# Mutating a helical minibinder against PilT

The target is the twitching motility protein PilT from the PVC group, possibly a single domain of it: MAGGFPVRLLLDTSAVLHLAAGSLPPQATDVLRAGTPATISPVTPWELAIKVKGGKLTLPLPPLEYVISLTNRYRLAFSPASLDAPLLCAAADLPLIHRDPFDRILVATAIREQFAIVTPDRTIGSYPGVTTVW

The starting design is a 69-residue minibinder: QPDEDDELNFLIAKGLVREYVKAVEEGDPDKAEELKKGYRKAAKKLLKKAEKLGLDQEDIDEFIAILEQ

The site on the target combines helices and loops. One helical stretch supplies Thr13, Ser14, Leu17, Ala20 and Ala21, while other helical positions contribute Glu47, Lys51, Tyr66, Arg73 and Tyr74. A loop runs from Lys56 through Leu61. The binder lays its first helix across this surface, with its second helix beside the loop.

Every structure and outcome here comes from computation, with no laboratory assay behind it. Each variant is built on, and compared with, the best design so far, which we call the working design. Mutations always refer to the binder.

## V17M and A42N

We begin with Val17, which makes no steady target contact, and Ala42, which rests against the target's Thr58 from the second helix. The variant is predicted to bind better and becomes the working design. Met17 stays out of contact, while Asn42 adds a hydrogen bond to the Thr58 backbone. An amide suits an exposed loop backbone, though either mutation could be responsible.

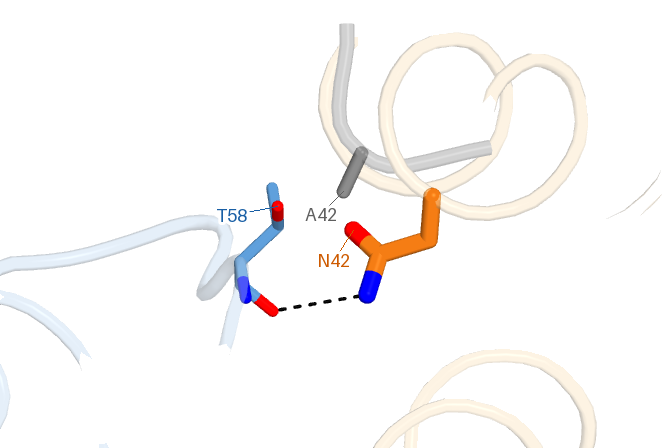
A42N beside Thr58, with the old side chain in gray, the new one in orange and target residues in blue. In every panel, a dashed line is a polar contact in that particular model; the text goes by what most predictions agree on, which may be fewer bonds.

## E4S and N9H

In the first helix, Glu4 sits near the target's similarly charged Glu47 and Asp100, and Asn9 hydrogen-bonds to the backbone of its Lys56 and Thr58. Predicted binding is weaker. Ser4 removes the charge conflict, but His9 loses the backbone bonds and keeps only the contact with Leu57. That lost grip probably outweighs any relief.

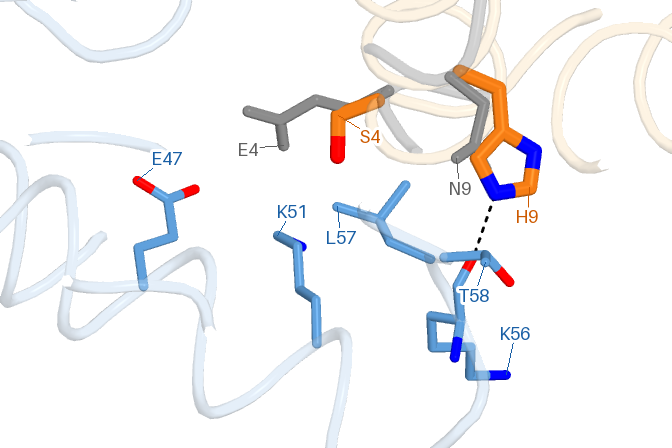
N9H and E4S, with the target's Glu47, Lys51 and Lys56 to Thr58.

## P2M and L8Y

Pro2 lies in a loop without steady target contact, whereas Leu8 nestles among the target's Ser14, Leu17, Lys51 and Leu57. This variant is expected to be a stronger binder, so both mutations carry forward. Tyr8 keeps those neighbors, reaches Thr13 and Leu48, and hydrogen-bonds to Ser14 and Glu47. Met2 makes no steady contact, so the likelier explanation is that tyrosine suits a pocket with both greasy and polar parts.

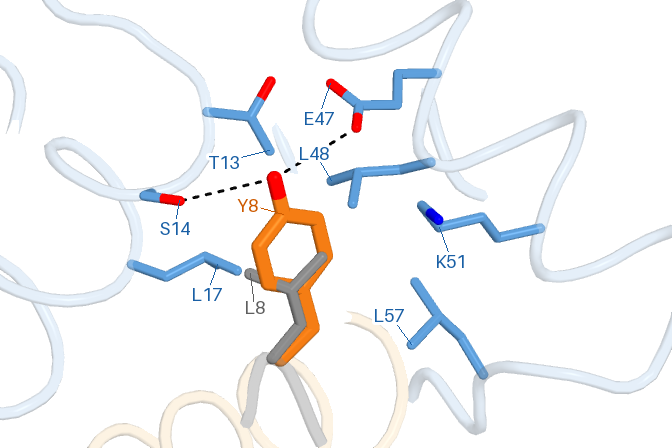
L8Y among target residues including Ser14, Leu17, Glu47 and Lys51.

## I12F and N42A

Ile12 touches the target's Leu17 and Leu59, and Asn42 holds the Thr58 backbone. With both replaced, the design is predicted to bind worse. Phe12 additionally reaches Leu48, Leu57 and Tyr66, while Ala42 only grazes Thr58. More contact need not mean a better fit: the ring may crowd this patch, or the lost hydrogen bond may matter.

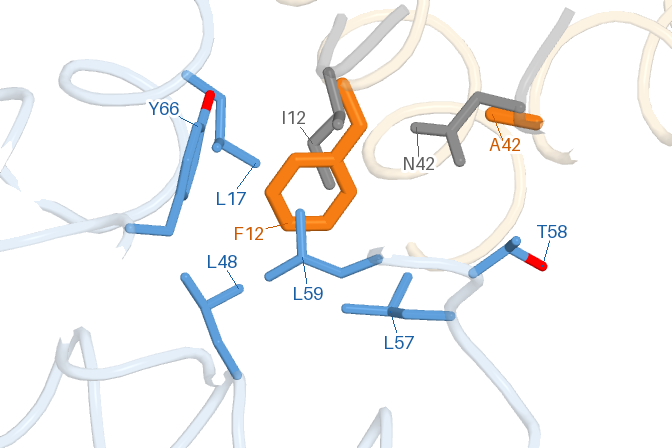
I12F and N42A, with the target's Leu17, Thr58, Leu59 and Tyr66.

## Y8F and L11A

Now we strip the hydroxyl that links Tyr8 to the target's Ser14 and Glu47, and shorten Leu11, which covers its Leu17, His18 and Ala21. We expect a weaker binder from the calculation. Phe8 stays in the pocket without hydrogen bonds, and Ala11 reaches only Leu17. Both losses are plausible causes.

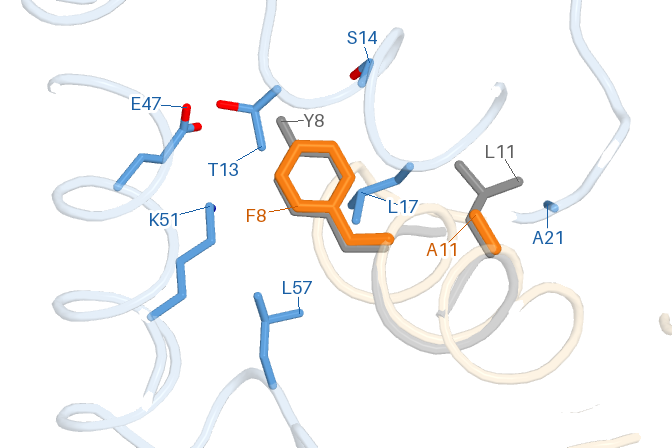
Y8F and L11A, with target residues including Ser14, Leu17, Ala21 and Glu47.

## Y8R and K45R

Here the pocket-filling Tyr8 changes along with Lys45, a second-helix residue hydrogen-bonded to the target's Thr58. Predicted binding is about the same, and the working design stays. Arg8 makes less nonpolar contact, but it bonds to Ser14 and forms a salt bridge with Glu47. Arg45 adds bonds to the backbone of Gly55 and Lys56. These polar gains may offset the loss of the ring.

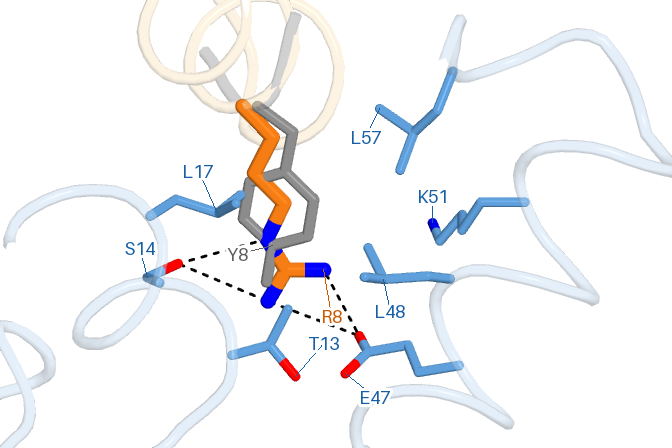
Y8R among target residues including Ser14, Glu47 and Lys51.

## I12M and E19Y

Ile12 sits against the target's Leu17 and Leu59, and farther along the helix Glu19 forms a salt bridge with its Arg73. The variant is predicted to bind far worse. Met12 extends to Leu57, while Tyr19 leans on Ala20, Arg73 and Tyr74 without the charge pairing. Tyr8 also loses its bond to Glu47, suggesting that the new side chains disturb how the helix sits.

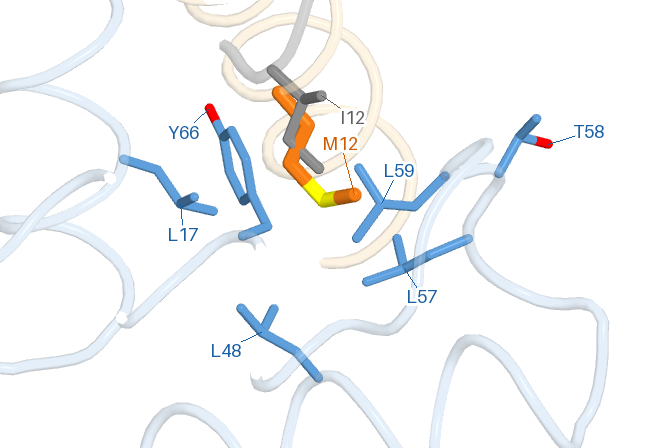
I12M with the target's Leu17, Leu57, Leu59 and their neighbors.

## Y8W and N42D

These mutations replace Tyr8, bonded to the target's Ser14 and Glu47, and Asn42, bonded to its Thr58 backbone. The result is expected to be a much weaker binder. Trp8 keeps the bond to Ser14 but merely touches Glu47, and Asp42 loses the backbone bond. The larger ring may fit poorly, and aspartate cannot donate a hydrogen bond as asparagine does.

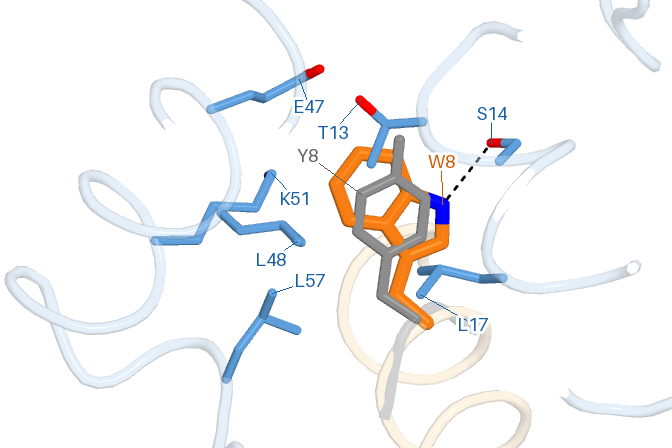
Y8W among target residues including Ser14, Glu47 and Leu48.

## A13V and E34L

Neither Ala13 in the first helix nor Glu34 in the second has a steady target contact. Predicted binding is stronger, and this becomes the working design. Val13 remains out of contact, but Leu34 meets the target's Pro60 and Leu61, a nonpolar surface better suited to leucine than to a charge. The binder's Leu16 also gains Tyr66, and its Lys22 bonds to Tyr74. Leu34 is the more direct explanation, though Val13 could help indirectly.

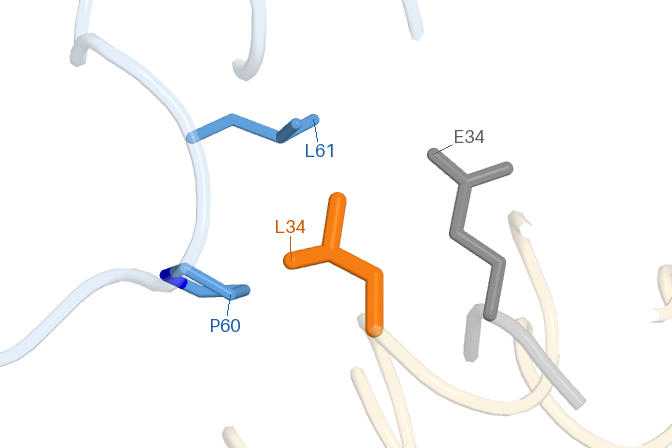
E34L beside the target's Pro60 and Leu61.

## D30A and N42A

In the second helix, Asp30 has no steady target partner, while Asn42 bonds to the target's Thr58 backbone. The variant is predicted to bind about as well as the working design, which we keep. Ala30 stays out of contact, and Ala42 touches Thr58 without the bond. That bond therefore looks dispensable here, which shifts suspicion for the earlier I12F and N42A result toward phenylalanine.

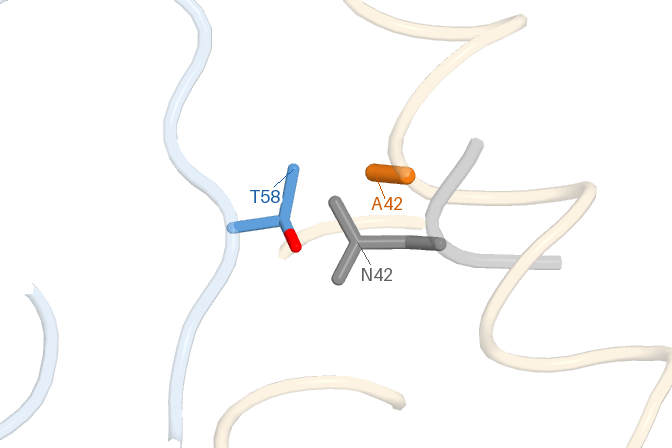
N42A beside the target's Thr58.

## E19A and N42A

Asn42 again gives up its hold on the target's Thr58 backbone, this time alongside Glu19, which pairs with Arg73 and hydrogen-bonds to Tyr74. Predicted binding is essentially unchanged, so neither mutation is kept. Ala19 only brushes Arg73, and the binder's Glu26 loses its salt bridge to that residue too. These charge pairs apparently contribute little, perhaps because water competes for them.

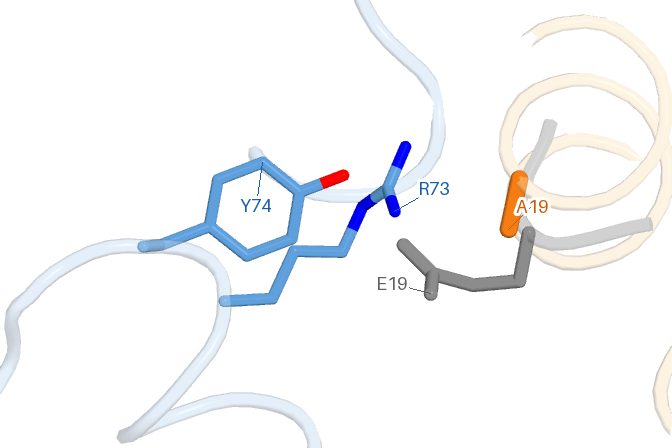
E19A with the target's Arg73 and Tyr74.

## D3S and V21Y

Asp3, in the opening loop, and Val21, in the first helix, both lack steady target contacts. The design is predicted to bind worse. Neither replacement engages the target, and although the binder's Lys22 loses its bond to Tyr74, the tolerated alanine variants lost it too. The contacts do not explain this result.

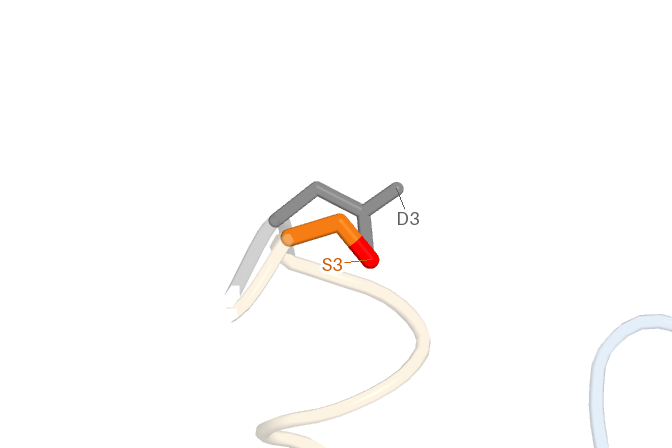
D3S, with no target residue close enough to be drawn.

## G15A and K22R

Gly15 just skims the target's Ala20 and Ala21, while Lys22 lies against its Arg73 and bonds to Tyr74. This variant is expected to be a comparable binder, and the working design stands. Ala15 settles against Ala20, and Arg22 reproduces the lysine's contacts, including the like-charge pairing. There seems to be room for a methyl group at position 15.

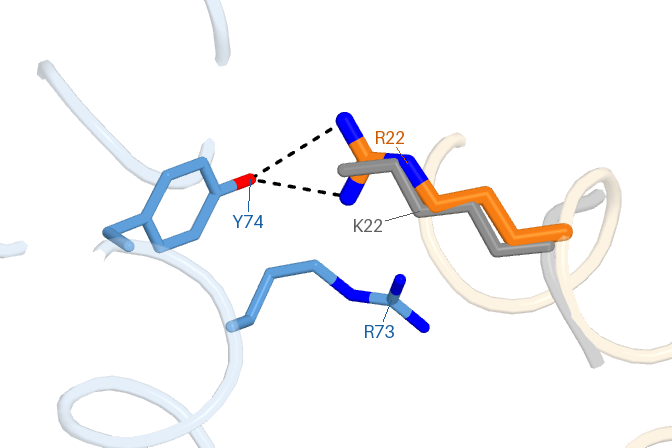
K22R with the target's Arg73 and Tyr74.

## Y8I and G15T

We return to Tyr8, with its bonds to the target's Ser14 and Glu47, and to Gly15, facing its Ala20 and Ala21. The pair weakens predicted binding. Ile8 has no hydrogen bonds and loses Leu57. Thr15 bonds to the Leu17 backbone, but the binder's Asn9 lets go of Thr58. An unsatisfied pocket and a branched residue in a tight gap could both contribute.

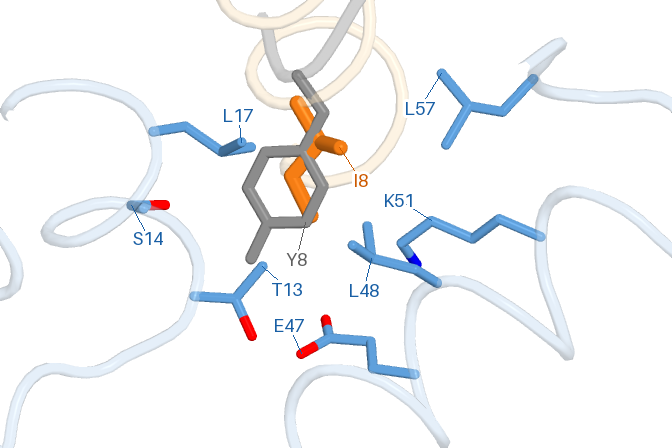
Y8I among target residues including Thr13, Leu17, Glu47 and Lys51.

## L16M and E19F

Leu16 contacts the target's Pro60 and Tyr66, and Glu19 engages its Arg73 and Tyr74. Predicted binding is far weaker. Met16 retains only Pro60, while Phe19 lies against Leu70 and Arg73 with no polar bonds. Since alanine was tolerated at position 19 and both aromatic variants fared badly, bulk is a likelier problem than lost charge, although each ring came with another mutation.

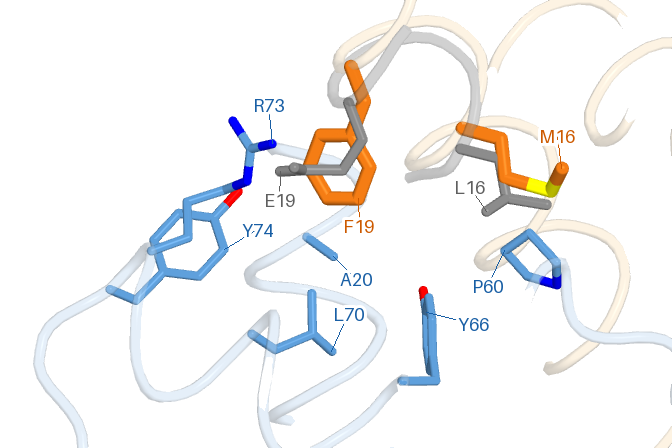
E19F and L16M, with target residues including Pro60, Tyr66, Leu70 and Arg73.

## G15L and N42Q

Gly15, close to the target's Ala20 and Ala21, changes together with Asn42 at the Thr58 loop. This design is predicted to bind much worse. Leu15 reaches across to Pro60 and Tyr66, and Gln42 has no steady contact. Elsewhere in the binder, Tyr8 loses its bond to Ser14 and Asn9 its bond to Thr58, as though leucine wedges the helix out of position.

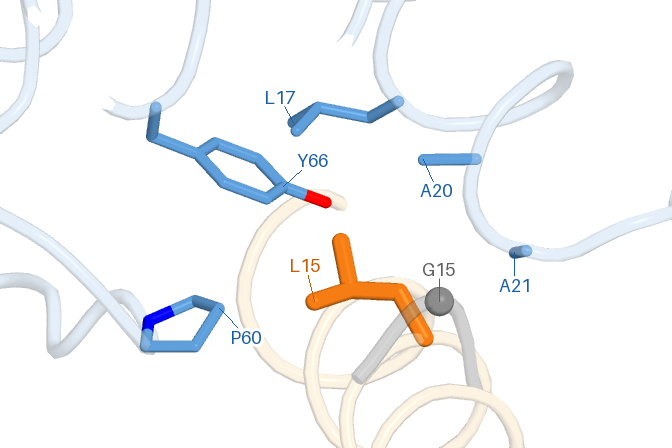
G15L with the target's Leu17, Ala20, Ala21, Pro60 and Tyr66.

## G15L and K22R

The same glycine, facing the target's alanines, now changes with Lys22, the neighbor of Arg73 and Tyr74. The variant is expected to be a weaker binder. Arg22 preserves its predecessor's contacts, while Leu15 presses on Leu17, Ala20, Ala21 and Tyr66, and the same Tyr8 and Asn9 bonds disappear. Because K22R was tolerated alongside Ala15, the comparison points to leucine being too large.

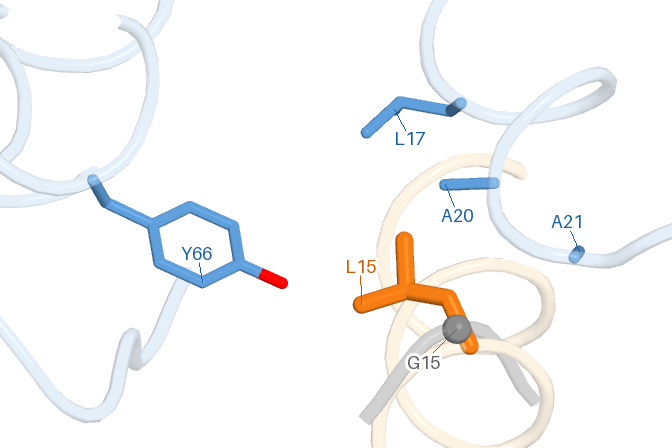
G15L with the target's Leu17, Ala20, Ala21 and Tyr66.

## R18L and E26D

Arg18 hydrogen-bonds to the backbone of the target's Leu19 and Ala20, and Glu26 forms a salt bridge with its Arg73. Predicted binding holds roughly level, and the working design is retained. Leu18 touches only Ala21, and the shorter Asp26 has no steady partner. These polar contacts also appear expendable.

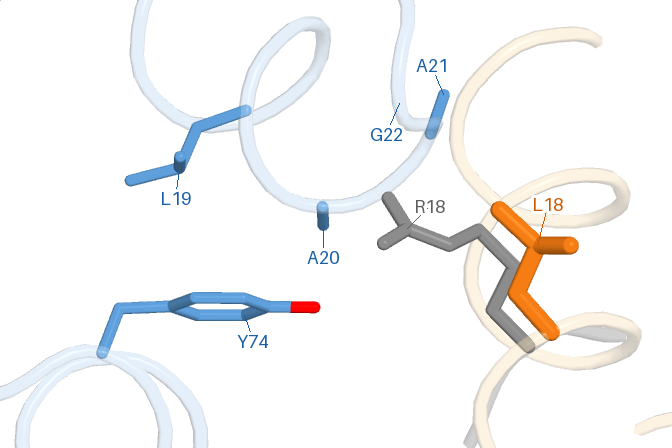
R18L beside the target's Leu19 to Gly22 and Tyr74.

## What this target wants

The best design overall carries P2M, L8Y, A13V, V17M, E34L and A42N. It has a confidently modelled interface and is predicted to bind far better than the starting design.

Its sequence is: QMDEDDEYNFLIVKGLMREYVKAVEEGDPDKAELLKKGYRKNAKKLLKKAEKLGLDQEDIDEFIAILEQ

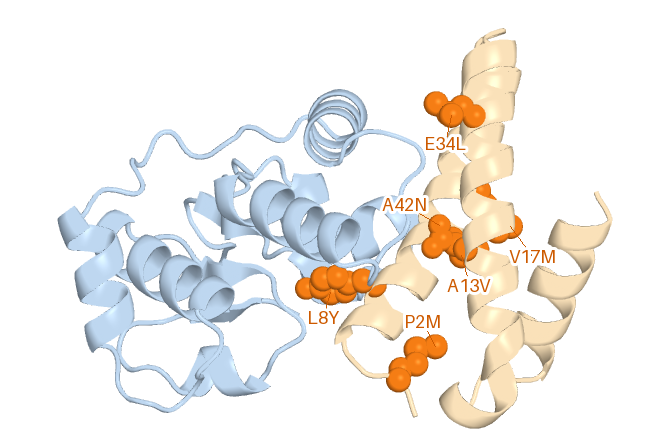
The final complex, with the target in pale blue, the binder in pale orange and side chains that differ from the start as orange spheres.

Because the mutations came in pairs, the preferences at single positions are inferences. The predictions favor a residue at binder position 8 that makes polar bonds to both Ser14 and Glu47 of the target. Tyrosine does this while filling the pocket, and arginine is tolerated together with K45R. They also favor Asn9 on the target's loop backbone, the aliphatic Leu11, Ile12 and Leu16 over its nonpolar surface, and Leu34 against its Pro60 and Leu61.

The binder's polar contacts at positions 18, 19, 26 and 42 look more negotiable, though variants with aspartate or glutamine at 42 fared poorly. Above all, the predictions favor restraint in size: glycine or alanine at position 15, no aromatic ring at 12 or 19, and no tryptophan at 8.